Interviewer: The target is mitochondrial glutamine amidotransferase-like class 1 domain-containing protein 3A.

Target sequence: RRARGEGDCAQARPRPPRPRDPAVPAQHGGLQSSGGVQAGSDPRVRAAPRPAAAALGRVGALPARRPPRLRAAPGGQGRAGERTGAGRRRGRPPSPPPARGGPSPRRPLGPQTPSRRGPPASIPHHRGRWSARAGGPRDPATSPPSPPQVLSGCGVYDGTELHEASAILVHLSRGGAKVQIFAPDVPQMHVVDHAKGQPSEGETRNVLAESARIARGKIADLARLSAADHDAVIFPGGFGAAKNLSTFAVDGKDCKVDRDVERVLREFHGAGKPIGLCCIAPVLAAKVLRGVEVTVGHEQEEGGKWPHAGTAEVIKALGAKHRVAEVTEAHVDRRNKVVTTPAFMCDTELHLVHDGLGAMVREVLELAGH

Starting minibinder: GLSPAERKILRKYEAWVAERGLDPLSYNDGMAFHLAFMDSDELDEDEDDSPAGRSRKADQLLRAFLEYRRRNR

Here is the predicted structure of the unmutated complex.
């Protein structure tokens, strides 16, 4: 039995957070059910809900209308898909990781042969590149890279996957990028006590406030993010992407994406600036940027190594194209400048996830001209 | 403390992981189950396709999974 629990990327989406209004009563998924008591078993309503006008009415007021009643079976086959993924098994490590484990991989590059050493300046995207200044008041080609991350909280099951966000920060730092972080100022759908493994009923938290814990306080409201001020944007995963940045954890292929998240995706895409996403976050791009190519990894469970393989079909149902990638790779949709990597959609070791996130960051910076 | 709907979900989760020989304490397996069954007719006893109903189903999935972990860790 391997101990891989930590590092796992949990995903899921809430309904659209109430229009980013933390003042809303802290009712987002927190309502209780512990007693097994009412929990909705009360016939209608309990009226209570009404107050809810604050509820979603407004938010989802899209004409949508799928046939009511439609029932929650997105694939009706919901059980089918996953269940028929028979053979998926997680009790064991995926097939042996690449044999690369033998050598100390990232080892020191041996003595730098002079041939390589000479060109430190040839590493333009490290920092030394700024010397190649163009001069003009603001030449994007000579400014430090500025690819903010958009976070969804702090915690794998109710917010941003910390390991992914942190690895992205490391790779951005190695690439000389200016680090900047944004998150929406909205309530979390769920609050989970990860140590006890329990919902924290009655507790409310704010996505921006929790994301600030990852950002070490250096964070701004997503409503203030403008593509004009930055070179690229990156969305790490975690269940908060499905719960707080969209309603994917509630609505699946019929989800809605947070208004500011949707705006940001459209602005960067429309400006020709690259977008990186990992883990479950690619569903955001799949919903908003019709026809985009993304990966969440493999399309078969393969003995439990890819427990989320069924998400590839949901990505196609959202209107996007899915491409297979290994956990250490990134997929680049060059036409749309969207770069994705599976991260913890793969059940594997943290350092392999870290390598794939590095590949994603490198491609994002390259597409941004760095 | 689980409601009847949540107990049904928990039993489905138990069967689902047993059928696959998985480690059911992983948050990753809990998330995969959530995404696979959030629209399941089998687990939709209320047939409430309103936004509030879908949100309740997401809450039920959360509670059933976390209770399974609590009982079995």
């Amino acid at each position: 039995r391997r101990a891989r629990g930590e590092g796992d990327c949990a995903q899921a989406r809430p309904r659209p957070p109430r229009p980013r209004d933390p003042a809303v009563p802290a009712q987002h998924g927190g309502l209780q059910s512990s007693g097994g008591v009412q929990a909705g078993s009360d016939p209608r309503v309990r009226a209570a809900p009404r107050p809810a006008a604050a509820a979603l009415g407004r938010v989802g007021a899209l004409p949508a209308r799928r046939p009511p009643r439609l029932r929650a079976a997105p694939g009706g086959q919901g059980r089918a898909g996953e269940r028929t993924g028979a053979g998926r098994r997680r009790g064991r490590p995926p097939s042996p990781p690449p044999a690369r484990g033998g050598p100390s991989p990232r080892r020191p590059l041996g003595p730098q042969t002079p041939s390589r050493r000479g060109p430190p300046a040839s590493i333009p995207h490290h920092r030394g590149r700024w010397s190649a200044r163009a001069g003009g008041p603001r030449d994007p080609a000579t400014s430090p890279p500025s690819p903010p991350q958009v976070l969804s909280g702090c915690g794998v099951y109710d917010g941003t996957e910390l390991h992914e966000a942190s690895a992205i920060l490391v790779h951005l730092s190695r690439g000389g990028a200016k680090v900047q972080i944004f998150a929406p100022d909205v309530p979390q759908m769920h609050v989970v006590d990860h140590a006890k493994g329990q919902p924290s009923e009655g507790e409310t938290r704010n996505v921006l406030a929790e994301s600030a814990r990852i950002a070490r306080g250096k964070i701004a409201d997503l409503a203030r993010l403008s593509a004009a001020d930055h070179d690229a944007v990156i969305f790490p995963g975690g269940f908060g992407a499905a719960k707080n940045l969209s309603t994917f954890a509630v609505d699946g292929k019929d989800c809605k994406v947070d208004r500011d998240v949707e705006r940001v995706l459209r602005e960067f895409h429309g400006a020709g600036k690259p977008i990186g996403l990992c883990c479950i976050a690619p569903v955001l791009a799949a919903k908003v940027l019709r026809g985009v190519e993304v990966t969440v990894g493999h399309e078969q469970e393969e003995g439990g190594k890819w427990p989320h393989a069924g998400t590839a079909e949901v990505i196609k149902a959202l209107g996007a194209k899915h491409r297979v990638a290994e956990v250490t790779e990134a997929h680049v949709d060059r036409r749309n400048k969207v770069v994705t990597t599976p991260a913890f959609m793969c059940d594997t070791e943290l350092h392999l996830v870290h390598d794939g996130l590095g590949a994603m960051v490198r491609e994002v910076l390259e597409l941004a001209g760095h | 403390g689980l409601s009847p709907a949540e107990r049904k979900i928990l039993r489905k989760y138990e069967a689902w992981v047993a059928e696959r020989g998985l480690d059911p304490l992983s948050y990753n397996d809990g998330m995969a189950f959530h995404l696979a069954f959030m629209d399941s007719d089998e687990l939709d006893e209320d047939e409430d396709d309103s936004p509030a109903g879908r949100s309740r189903k997401a809450d039920q999935l959360l509670r059933a999974f976390l209770e399974y972990r609590r009982r079995n860790r």

All structures and effects on binding here are computed, not measured.

Is changing binder aspartate 29 to glutamate and alanine 52 to tyrosine predicted to improve on the start?

Designer: No, it is a large step backward. Binder Asp29 only grazes target Pro307, and Ala52 has no stable contact. The candidate cannot be placed reliably, so contacts offer no explanation. The start remains the reference.

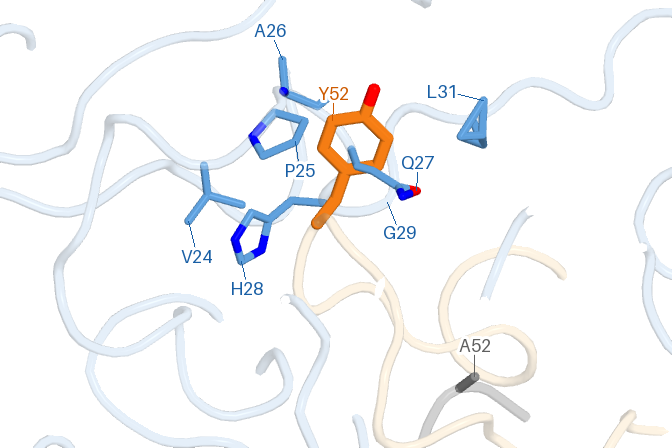
Alanine 52 to tyrosine, overlaid on the earlier pose near target Val24 to Gly29, with the old side chain gray, the new orange and the target blue. These views use one predicted model apiece and draw its polar contacts as dashes; the description keeps to bonds found in a majority of the models.

Interviewer: Estimate how aspartate 29 to serine affects binding.

Designer: It likely improves it, and becomes the reference. The binder sits differently, with Ser29 making no lasting contact. A small, neutral side chain may suit this position better than an acid.

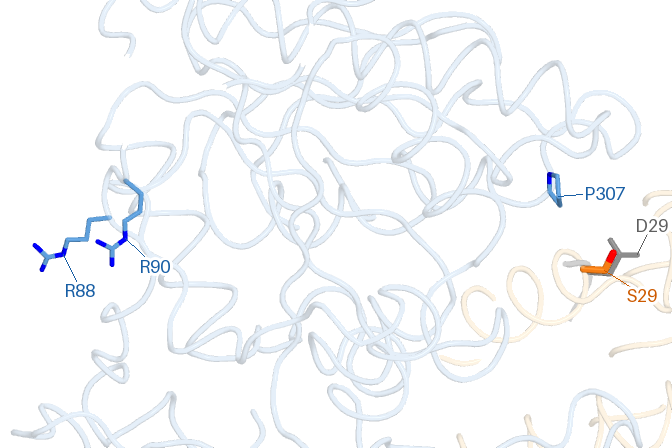
Aspartate 29 to serine, with target Arg88, Arg90 and Pro307.

Interviewer: Up, down or flat: binding after leucine 43 to methionine?

Designer: Flat, as predicted. The pose shifts, but neither hydrophobic side chain holds on to the target. The reference stands.

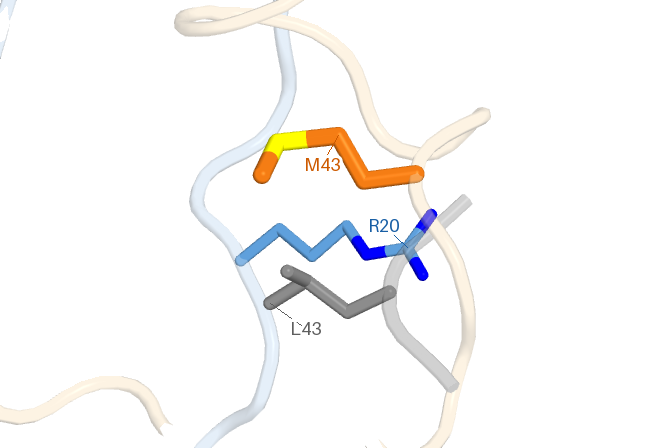
Leucine 43 to methionine, with target Arg20.

Interviewer: With aspartate 39 to asparagine and leucine 62 to tryptophan, is binding expected to tighten?

Designer: No, it is predicted to be far weaker, so neither is kept. Binder Asn39 gains contacts in a different pose. However, binder Leu62 nestles against target Tyr157, His190 and Pro199, whereas Trp62 meets target Phe239 instead. The bulky ring may not fit the original site.

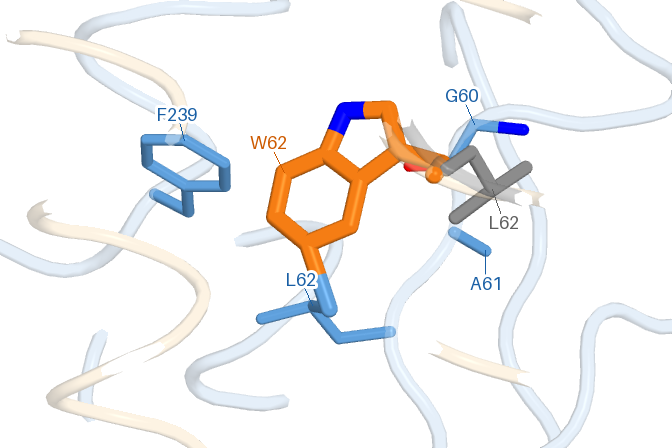
Binder leucine 62 to tryptophan, with the target's Gly60, Ala61, Leu62 and Phe239.

Interviewer: Is tyrosine 27 to glutamine, with methionine 31 to glutamate, a predicted improvement?

Designer: No, a step backward, and the reference stays. In an altered pose, binder position 27 keeps target Val156 and Tyr157 but loses His194. Position 31 keeps target Phe239 but loses His308 and Tyr157, including a backbone hydrogen bond. Polar replacements may cover this largely aromatic surface poorly.

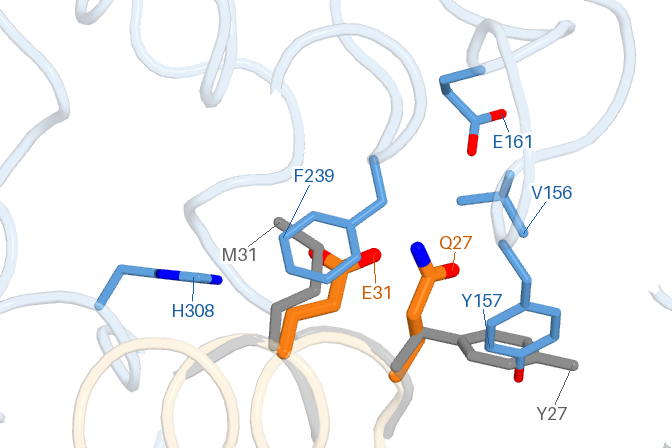
Tyrosine 27 to glutamine and methionine 31 to glutamate, with target Val156, Tyr157, Phe239 and His308.

Interviewer: What is your estimate for aspartate 39 to asparagine with leucine 43 to alanine?

Designer: Binding likely improves, and both enter the reference. Binder Asp39 only brushes target Arg66, Gly252 and Val314. Asn39 rests against the latter two and hydrogen-bonds to target Lys253's backbone, perhaps because an amide can donate a bond that a carboxylate cannot. Position 43 stays unengaged, though its contribution is not isolated. Since Asn39 appears here too, Trp62 probably caused the earlier drop.

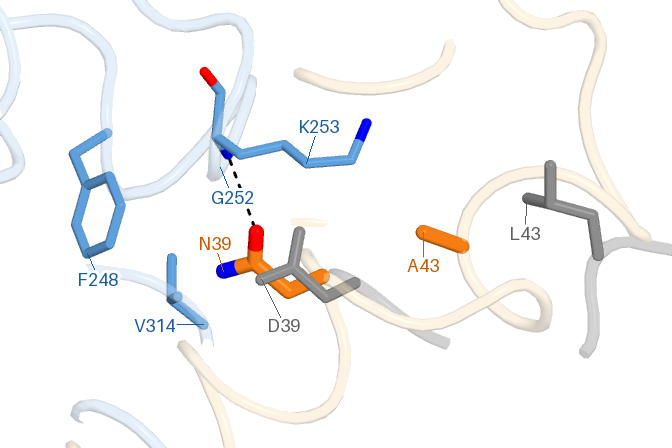
Aspartate 39 to asparagine and leucine 43 to alanine, with target Gly252, Lys253 and Val314.

Interviewer: Up, down or flat after tyrosine 27 to leucine and arginine 69 to threonine?

Designer: Predicted binding goes down, so both are dropped. Binder Leu27 still meets target Val156 and Tyr157, and position 69 has no stable partner either way. But target Tyr157 loses its backbone hydrogen bonds from binder Gly30 and Met31, and trades binder Leu62 for Leu66. The ring at 27 may help seat the helix.

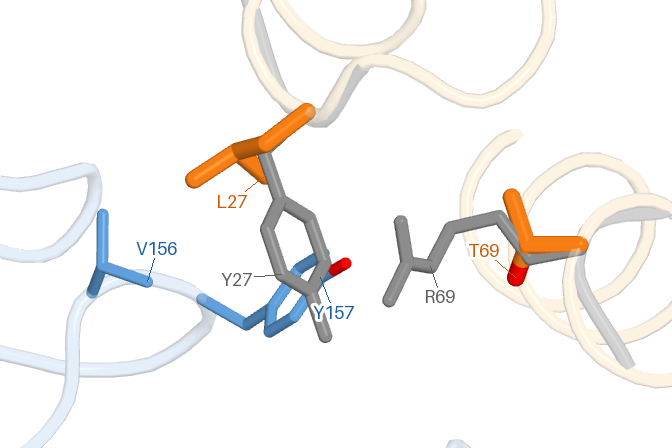
Tyrosine 27 to leucine and arginine 69 to threonine, with target Val156 and Tyr157.

Interviewer: Does serine 55 to arginine tighten modelled binding?

Designer: No, it is essentially unchanged, and serine stays. Binder Ser55 skims target Val250, while Arg55 reaches target Met189 and hydrogen-bonds to its backbone. Immobilizing a long, flexible side chain may cancel the gain.

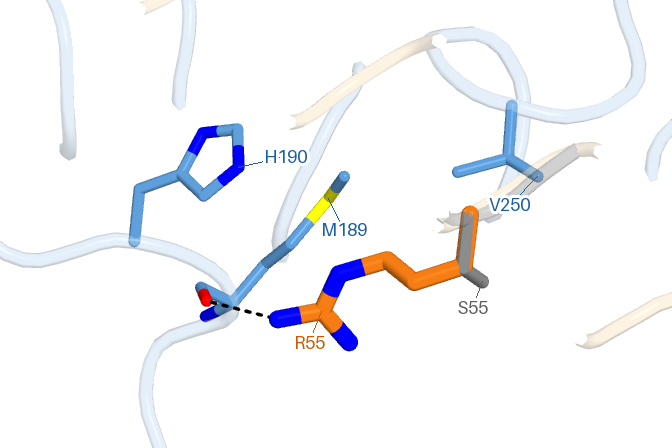
Serine 55 to arginine, with target Met189, His190 and Val250.

Interviewer: Is phenylalanine 37 to glutamine, with alanine 43 to leucine, predicted to beat the reference?

Designer: Yes, and it takes its place. Neither old residue has a lasting contact. Now binder Gln37 grazes target Arg15, and Leu43 lies against target Arg13 and Arg15. Binder Asp41, Leu43 and Glu45 pair backbone to backbone with target Arg15, Arg13 and Gln11, as neighbouring strands do, although binder Arg54 loses a hydrogen bond to target Val250. Leu43 was idle in earlier designs, so leucine alone seems insufficient to explain the pairing.

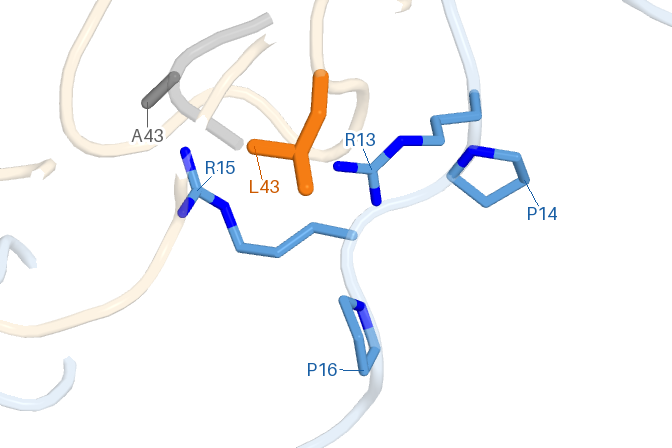
Alanine 43 to leucine, with target Arg13, Pro14, Arg15 and Pro16.

Interviewer: Estimate the effect of glutamate 45 to tyrosine with serine 55 to leucine.

Designer: It likely impairs binding, and neither is adopted. Binder Leu55 settles against target Val250, but Tyr45 gives up glutamate's contacts with target Asp8 and Gln11. Binder Ser40 and Leu43 also lose backbone bonds, suggesting that the paired segment loosens.

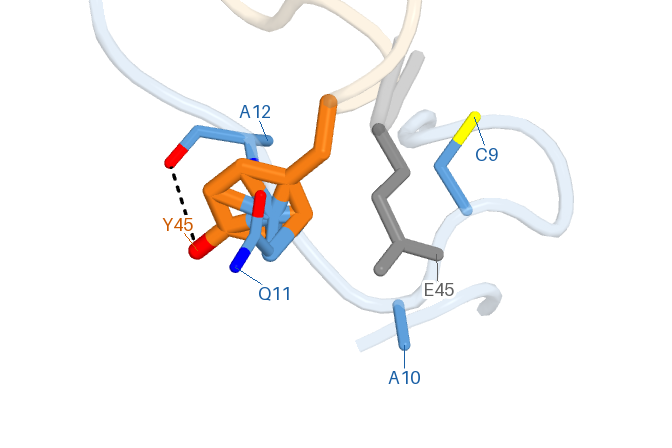
Glutamate 45 to tyrosine, with target Cys9 to Ala12.

Interviewer: Up, down or flat after methionine 31 to glutamate and leucine 66 to phenylalanine?

Designer: Flat by prediction, so the reference holds. Binder Phe66 keeps leucine's partners and adds target Tyr157. Binder Glu31 touches target Tyr157 and Phe239, but loses His308 and the backbone bond to Tyr157. Gains may offset losses, or glutamate may simply be tolerated.

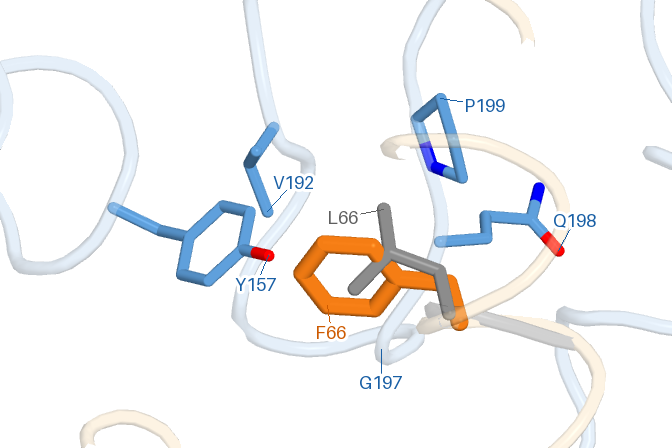
Leucine 66 to phenylalanine, with target Tyr157, Val192 and Gly197 to Pro199.

Interviewer: Do serine 40 to alanine and aspartate 49 to tryptophan give tighter computed binding?

Designer: No, it comes out weaker, and both are set aside. Binder Ser40's backbone bond and Asp49's salt bridge, both to target Arg15, disappear, along with backbone pairing by binder Asp41 and Leu43.

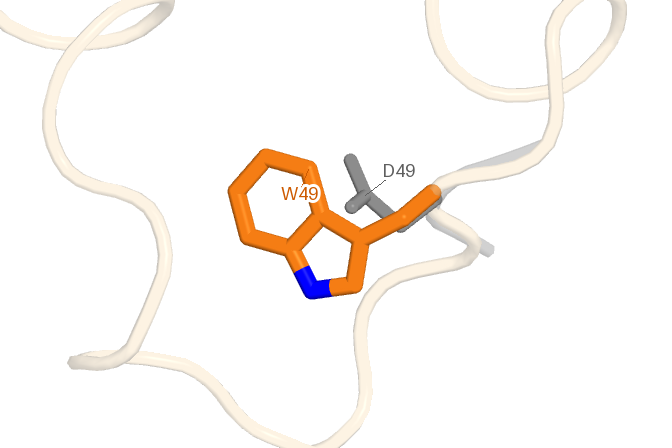
Aspartate 49 to tryptophan, with no target residue near enough to draw.

Interviewer: Is aspartate 49 to tryptophan alone a predicted improvement?

Designer: No, a step backward, so aspartate stays. Neutral Trp49 cannot form the salt bridge, and binder Ser40, Asp41 and Leu43 lose their backbone bonds. This change suffices to do harm, suggesting that the acid holds target Arg15 in place for pairing.

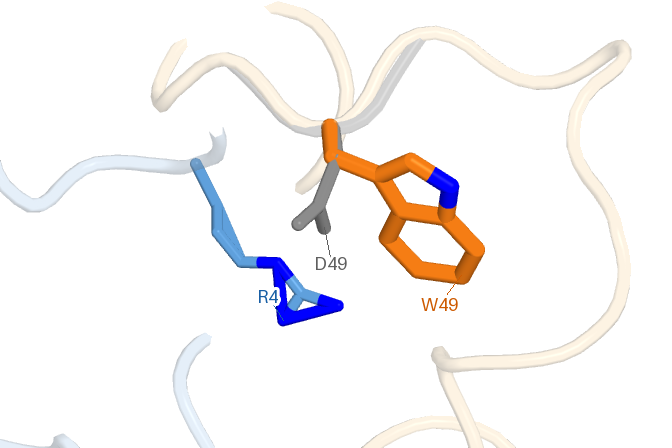
Aspartate 49 to tryptophan, with target Arg4.

Interviewer: What do you estimate for lysine 8 to asparagine with arginine 73 to valine?

Designer: Binding is likely maintained, and the reference is retained. Binder position 8 has no stable contact either way. Val73 loses arginine's hydrogen bond to target Lys196's backbone, so that bond at the binder's tip appears dispensable.

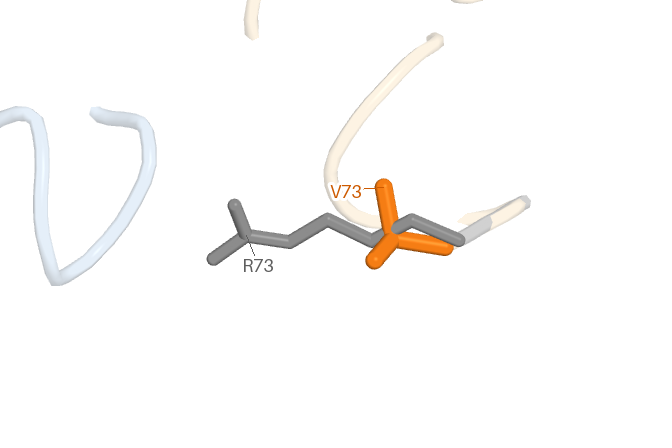
Arginine 73 to valine, with no target residue near enough to draw.

Interviewer: Which candidate is best overall?

Designer: The one carrying aspartate 29 to serine, phenylalanine 37 to glutamine and aspartate 39 to asparagine, with Leu43 restored. It is predicted to bind far better than the start, with a confidently modelled interface.

Its sequence: GLSPAERKILRKYEAWVAERGLDPLSYNSGMAFHLAQMNSDELDEDEDDSPAGRSRKADQLLRAFLEYRRRNR

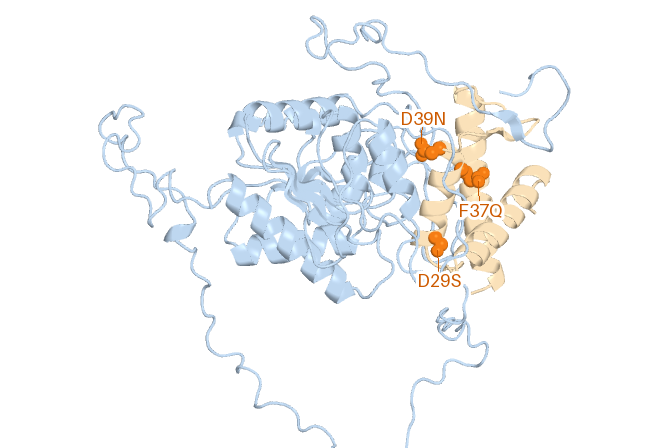
The final complex, with the target pale blue, the binder pale orange and side chains differing from the start as orange spheres.

Interviewer: What does this target want from a binder?

Designer: The predictions favor hydrophobic packing from two helices: binder Tyr27 and Leu62 around target Tyr157, Met31 and Leu35 on target Phe239, and leucine or possibly phenylalanine at 66 by target Pro199. Nearby, they prefer a small neutral residue at binder position 29 and, with less certainty, amides at 37 and 39. They also favor backbone pairing along target Gln11 to Arg15, supported by the binder's acidic Asp49 and probably Glu45.

They argue against tryptophan at binder position 49 and, from paired changes only, against bulky rings at 45 or 62 and losing the ring at 27. An added contact, as with Arg55, need not raise predicted binding.